User: The target is an HNH endonuclease signature motif containing protein from Methylobacterium.

Target sequence: MHLRILAGAFACLLSTHAFAASDGTEPDPVLTPGAVRTTDRAEIVGTNTAAVRNVSGAEKLAVYRRYGMKGPHDAIPGTDHMAPFEVDHRLPLCAGGSNDIANLWIQASDGPWTFHDKDRLEDRVCAKLKRGLVTVEQAQAVFLGDWKAGYVAEFGDAPRHDGEAAH

Starting binder: MTEEEKKELEEMLEILKELKESDLPQLPKNLYAKRIKYVLENKSAEEGIKELKKILKNAKKKIEEYKEENQ

Model: All structures and binding effects here are computed, and only experiments could confirm them.

User: Binder L52, in helix 3, rests against target L6. What does L52→I do?

Model: The variant ranks far worse than the starting design, which remains the reference, and it has no reliable predicted pose. Isoleucine is just as hydrophobic, so its branching near the backbone may be what fits poorly.

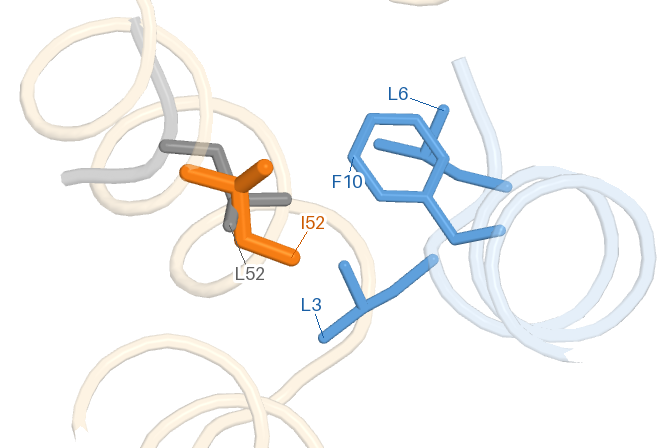
L52→I is overlaid on the reference pose, with the old side chain gray, the new one orange, and target L3, L6 and F10 blue. Only one of the repeated predictions is pictured each time, with dashes for its possible hydrogen bonds; only those that persist from model to model count as bonds in the text.

User: Binder Y66, also in helix 3, hydrogen-bonds to the backbone of target R66 and touches G68. What about Y66→F?

Model: The calculation strongly disfavors it and cannot place the binder with confidence. Phenylalanine keeps the ring but lacks the hydroxyl, suggesting that the hydrogen bond matters.

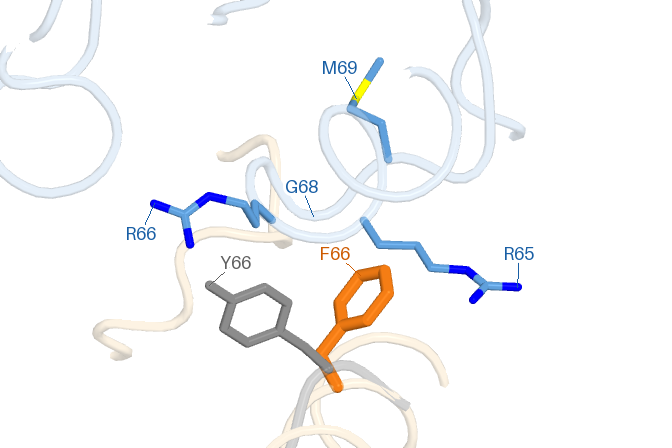
Y66→F is overlaid on the reference pose beside target R66 and G68.

User: Further along, binder E69 grazes target R65. How does E69→Q fare?

Model: It ranks better and becomes the reference. Q69 lies against target R65 and hydrogen-bonds to its backbone, plausibly because an amide can donate a bond where glutamate cannot. Elsewhere, binder L27 gains target M69, while binder Q26 and N30 lose contacts with target A21, N30 bonding to the target's A20 backbone instead.

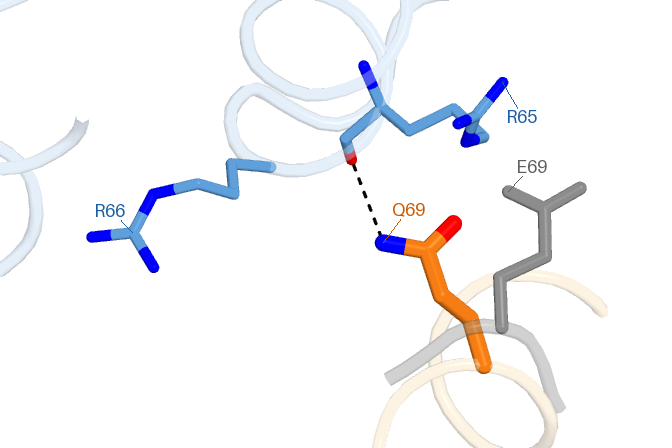
E69→Q appears with target R65 and R66.

User: Binder K17, in helix 1, only brushes target L13. And K17→V?

Model: Predicted affinity is essentially unchanged, so the mutation is not kept. Valine does settle against target L13, but that contact apparently adds little.

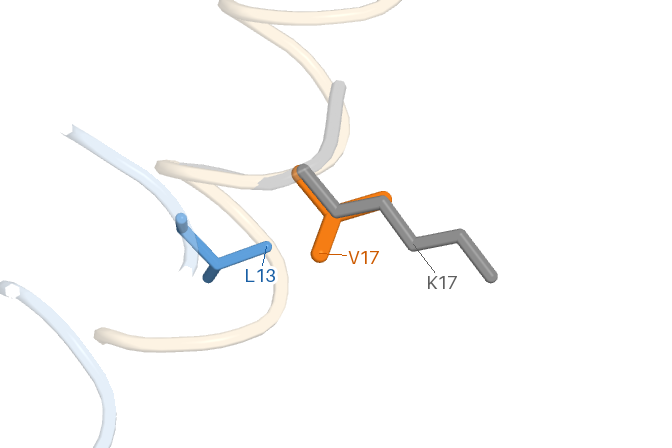
K17→V is shown beside target L13.

User: Binder L19, in the same helix, leans on target F19. What happens with L19→F?

Model: Predicted affinity falls sharply, and no dependable pose emerges. Aromatic rings can pair well, but this spot may lack room for a second one.

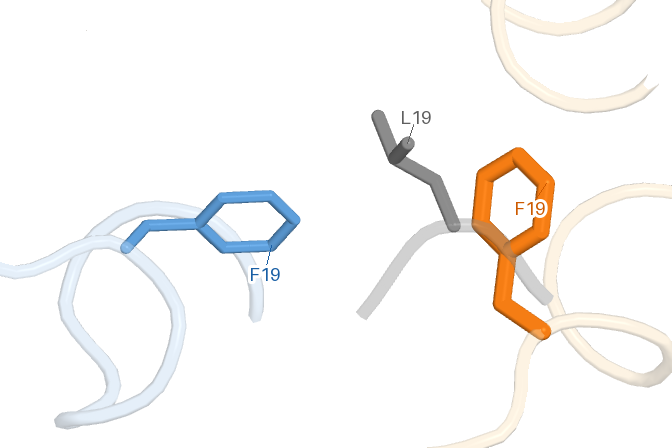
L19→F is superimposed on the reference pose near target F19.

User: In the reference, binder L52 lightly touches target L3 and L6. What about L52→E?

Model: It ranks far worse, with no trustworthy placement. A charge probably suits these target leucines poorly. Since isoleucine also fares badly, both shape and hydrophobicity seem important, perhaps for the binder's own fold too.

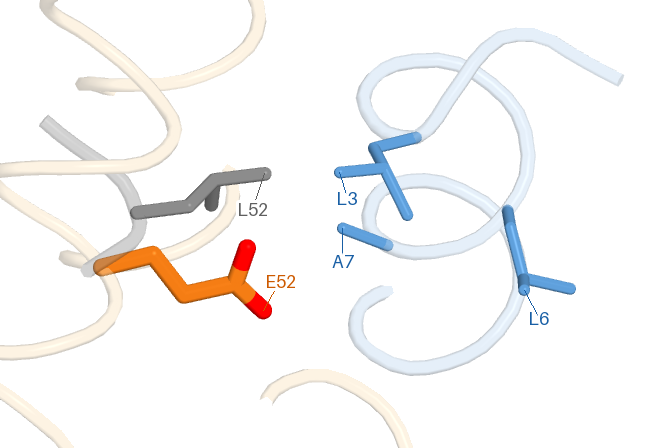
L52→E appears with target L3, L6 and A7.

User: Binder K20, in helix 1, lies against target T16, A18 and F19. How does K20→S compare?

Model: This variant is heavily disfavored, and its pose is uncertain. Lysine's long hydrocarbon stem likely supplies packing that serine is too short to replace.

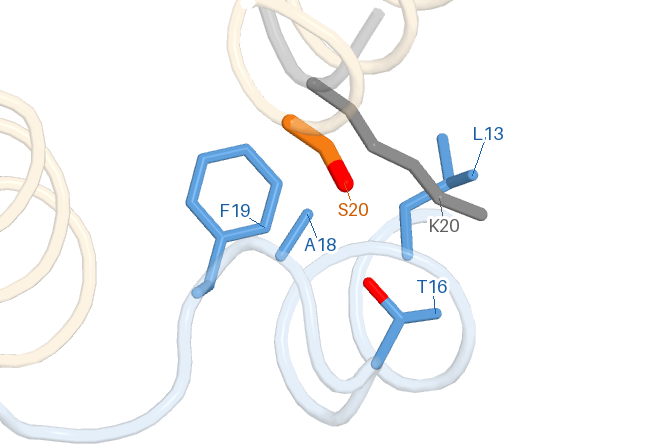
K20→S is overlaid on the reference pose near target T16, A18 and F19.

User: Binder K34, in helix 2, forms a salt bridge with target D23. What does K34→L do?

Model: Predicted affinity falls. Leucine still touches target D23 but cannot pair with its charge, the likely cost. A new contact between binder K17 and target L13 does not make up for it.

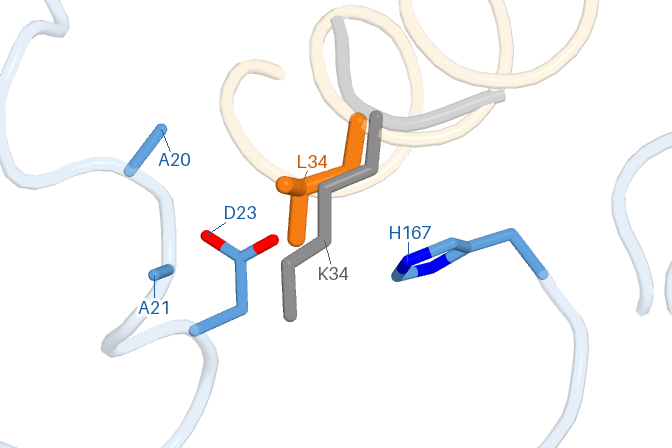
K34→L is shown with target A20, A21 and D23.

User: Next door, binder A33 sits against target F19. And A33→P?

Model: The variant ranks far worse and yields no reliable pose. Proline lacks the backbone hydrogen a helix needs, so it probably distorts helix 2 where it meets the target.

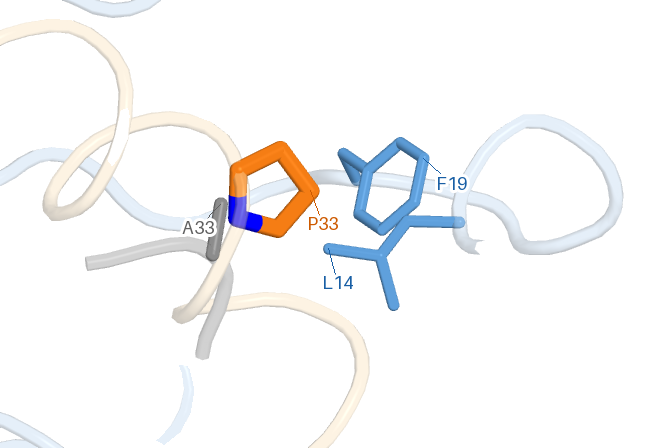
A33→P appears beside target L14 and F19.

User: Binder L13, in helix 1, contacts target A9 and F10. How does L13→E fare?

Model: The calculation favors it, so it joins E69→Q in the reference. E13 keeps the contact with target F10 but not A9. Binder Q26 gains packing with target A18, and binder I55 with target I76, while some contacts with target F19 and M69 disappear. These shifts do not clearly explain the gain.

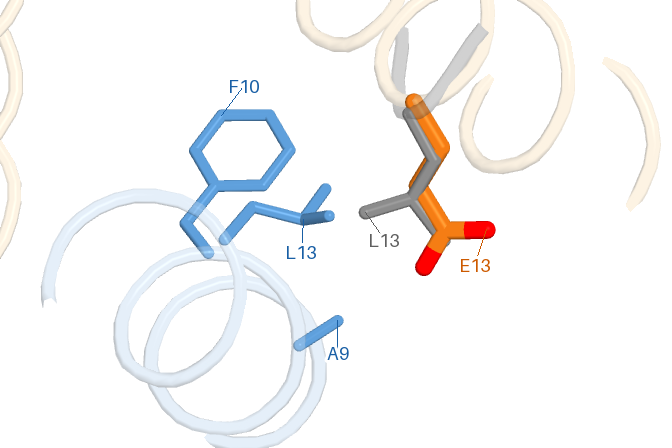
L13→E is shown with target A9, F10 and L13.

User: Binder K29, in helix 2, now just skims target F19. What about K29→R?

Model: It ranks about level, and lysine stays. Arginine makes only glancing contact with target A18 and F19, so exchanging these long, positive side chains seems to matter little.

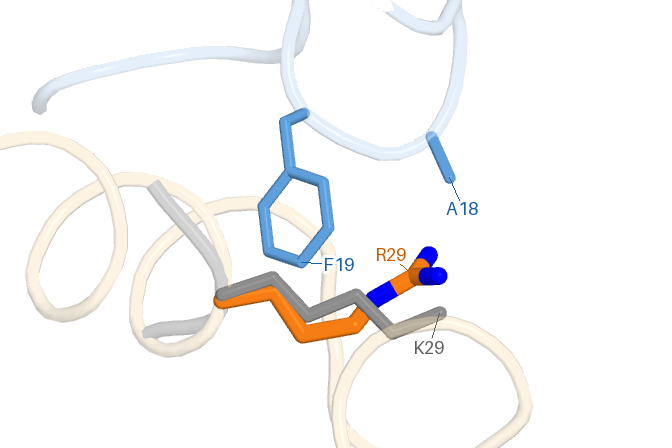
K29→R appears near target A18 and F19.

User: Binder P28, early in helix 2, rests on target Y67. What happens with P28→M?

Model: Predicted affinity rises markedly, and this variant becomes the reference. M28 lies against target G68 and M69, suggesting that a longer, flexible nonpolar side chain fits this loop better. Removing proline may also help the helix. Binder L9, K20 and K29 pick up target A9, A18 and F19, respectively, while binder I55 loses target I76.

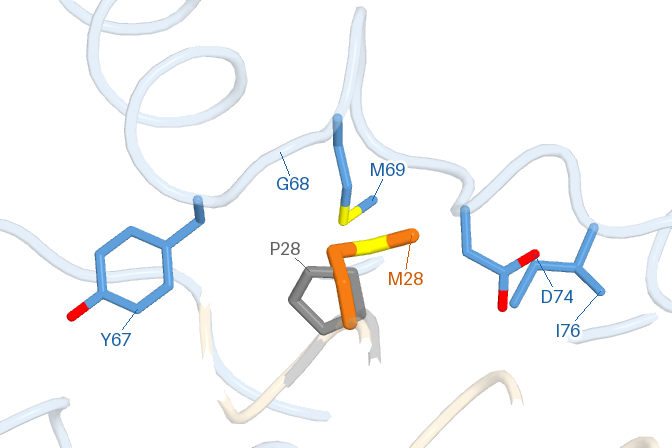
P28→M is shown with target Y67, G68 and M69.

User: Binder Y66 still bonds to the backbone of target R66 and touches G68. What does Y66→D do?

Model: It ranks far worse. Aspartate makes no lasting target contact, and binder P25, K54 and E65 lose their links to target L31, P77 and K70. Together with the phenylalanine result, this suggests the position needs both tyrosine's reach and its hydroxyl.

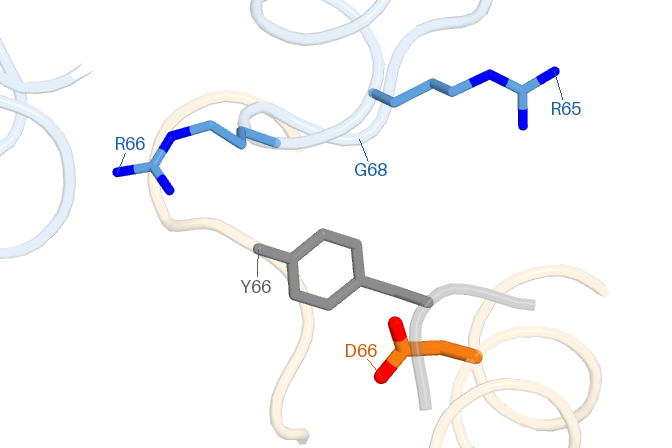
Y66→D appears with target R65, R66 and G68.

User: Binder I49, in helix 3, touches target M1. And I49→H?

Model: The calculation has no real preference, so the reference stands. Histidine also touches target M1, which may be enough, although binder E5 and N30 each lose a bond to the target backbone and binder K29 leaves target F19.

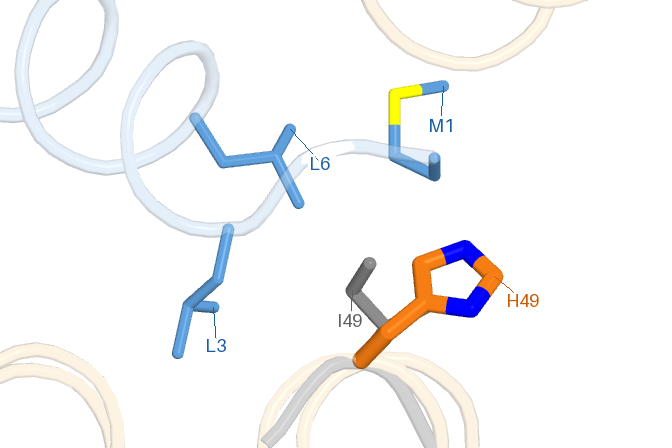
I49→H is shown near target M1, L3 and L6.

User: Binder L40, in helix 2, nestles among target L3, L6, A7 and F10. How does L40→I compare?

Model: Predicted affinity hardly moves, and leucine is retained. Isoleucine holds only target A7 and F10, and some helix 1 contacts lapse. This position apparently tolerates branching better than binder position 52.

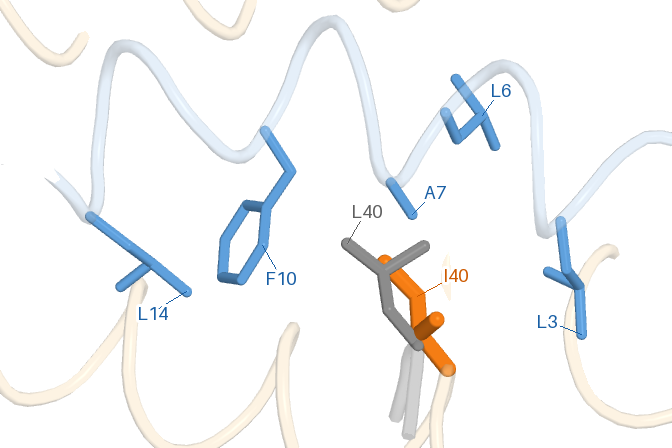
L40→I appears among target L3, L6, A7 and F10.

User: Binder A45, in helix 3, scarcely reaches target M1 and L3. What about A45→Q?

Model: It ranks much the same and is not carried forward. Glutamine touches and hydrogen-bonds to target H2, but binder L9 and L52 lose target L6, so the changes may cancel.

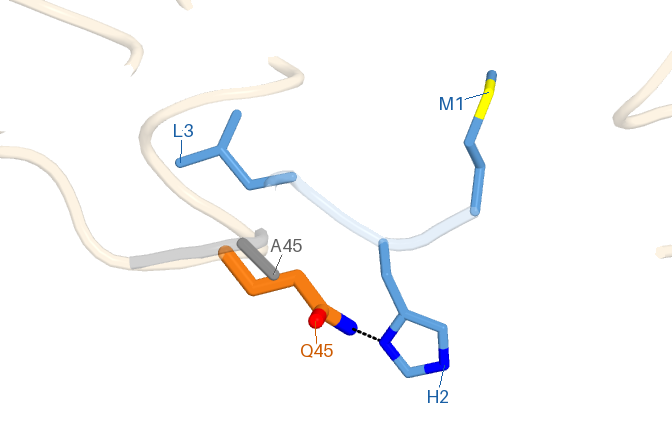
A45→Q is shown with target M1, H2 and L3.

User: Binder N30, in helix 2, bonds to the backbone of target A20 and S22 and rests against the latter. What happens with N30→K?

Model: The calculation strongly disfavors it. Lysine touches target F19 and D23 instead, and binder E13, L19 and K20 each lose some target packing. Asparagine's compact amide probably matches this loop's backbone in a way lysine cannot.

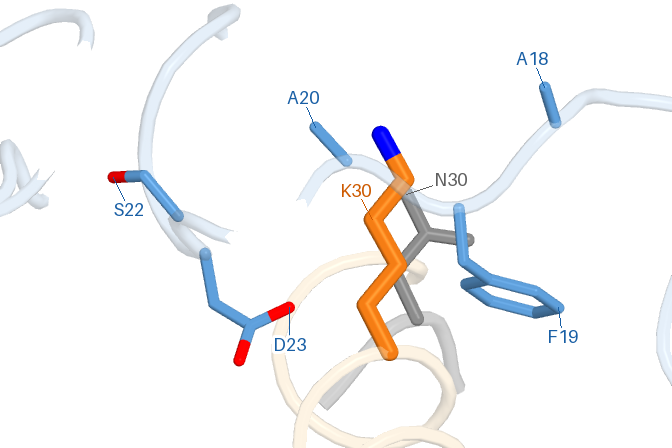
N30→K appears with target F19, A20, S22 and D23.

User: Which design ranks best overall?

Model: The one carrying E69→Q, L13→E and P28→M. It ranks far better than the start, and its interface is predicted with confidence.

Final binder: MTEEEKKELEEMEEILKELKESDLPQLMKNLYAKRIKYVLENKSAEEGIKELKKILKNAKKKIEEYKEQNQ

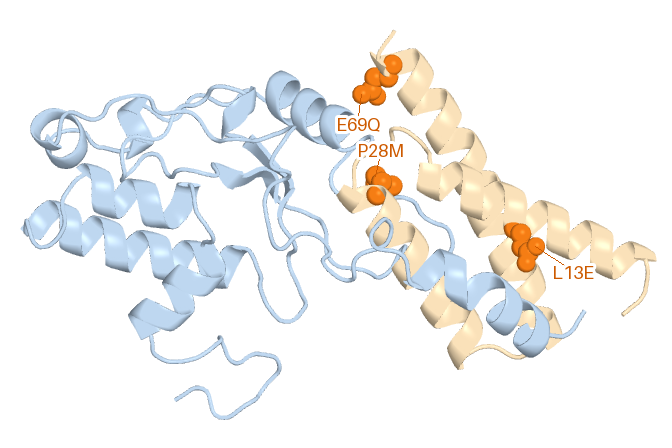
The final complex shows the target in pale blue, the binder in pale orange and the mutated side chains as orange spheres.

User: What does this target want from a binder?

Model: The predictions favor nonpolar packing along target L6, F10, L14 and F19, supplied by binder residues including L9, M12, L16, L19, A33, I36, L40 and L52, plus the stem of K20. They also favor methionine at binder position 28, against target G68 and M69.

Around that packing, they favor polar groups that reach the target backbone: asparagine at binder position 30, tyrosine at 66 and glutamine at 69. Lysine at 34 complements target D23. Glutamate is preferred over leucine at binder position 13 for unclear reasons, while positions 17, 29, 40, 45 and 49 tolerate the substitutions tried without gain.

The predictions argue against isoleucine or glutamate at binder position 52, a bulky ring at 19, a short side chain at 20, proline at 33, losing the charge at 34, and giving up the hydrogen bonds at 30 or 66.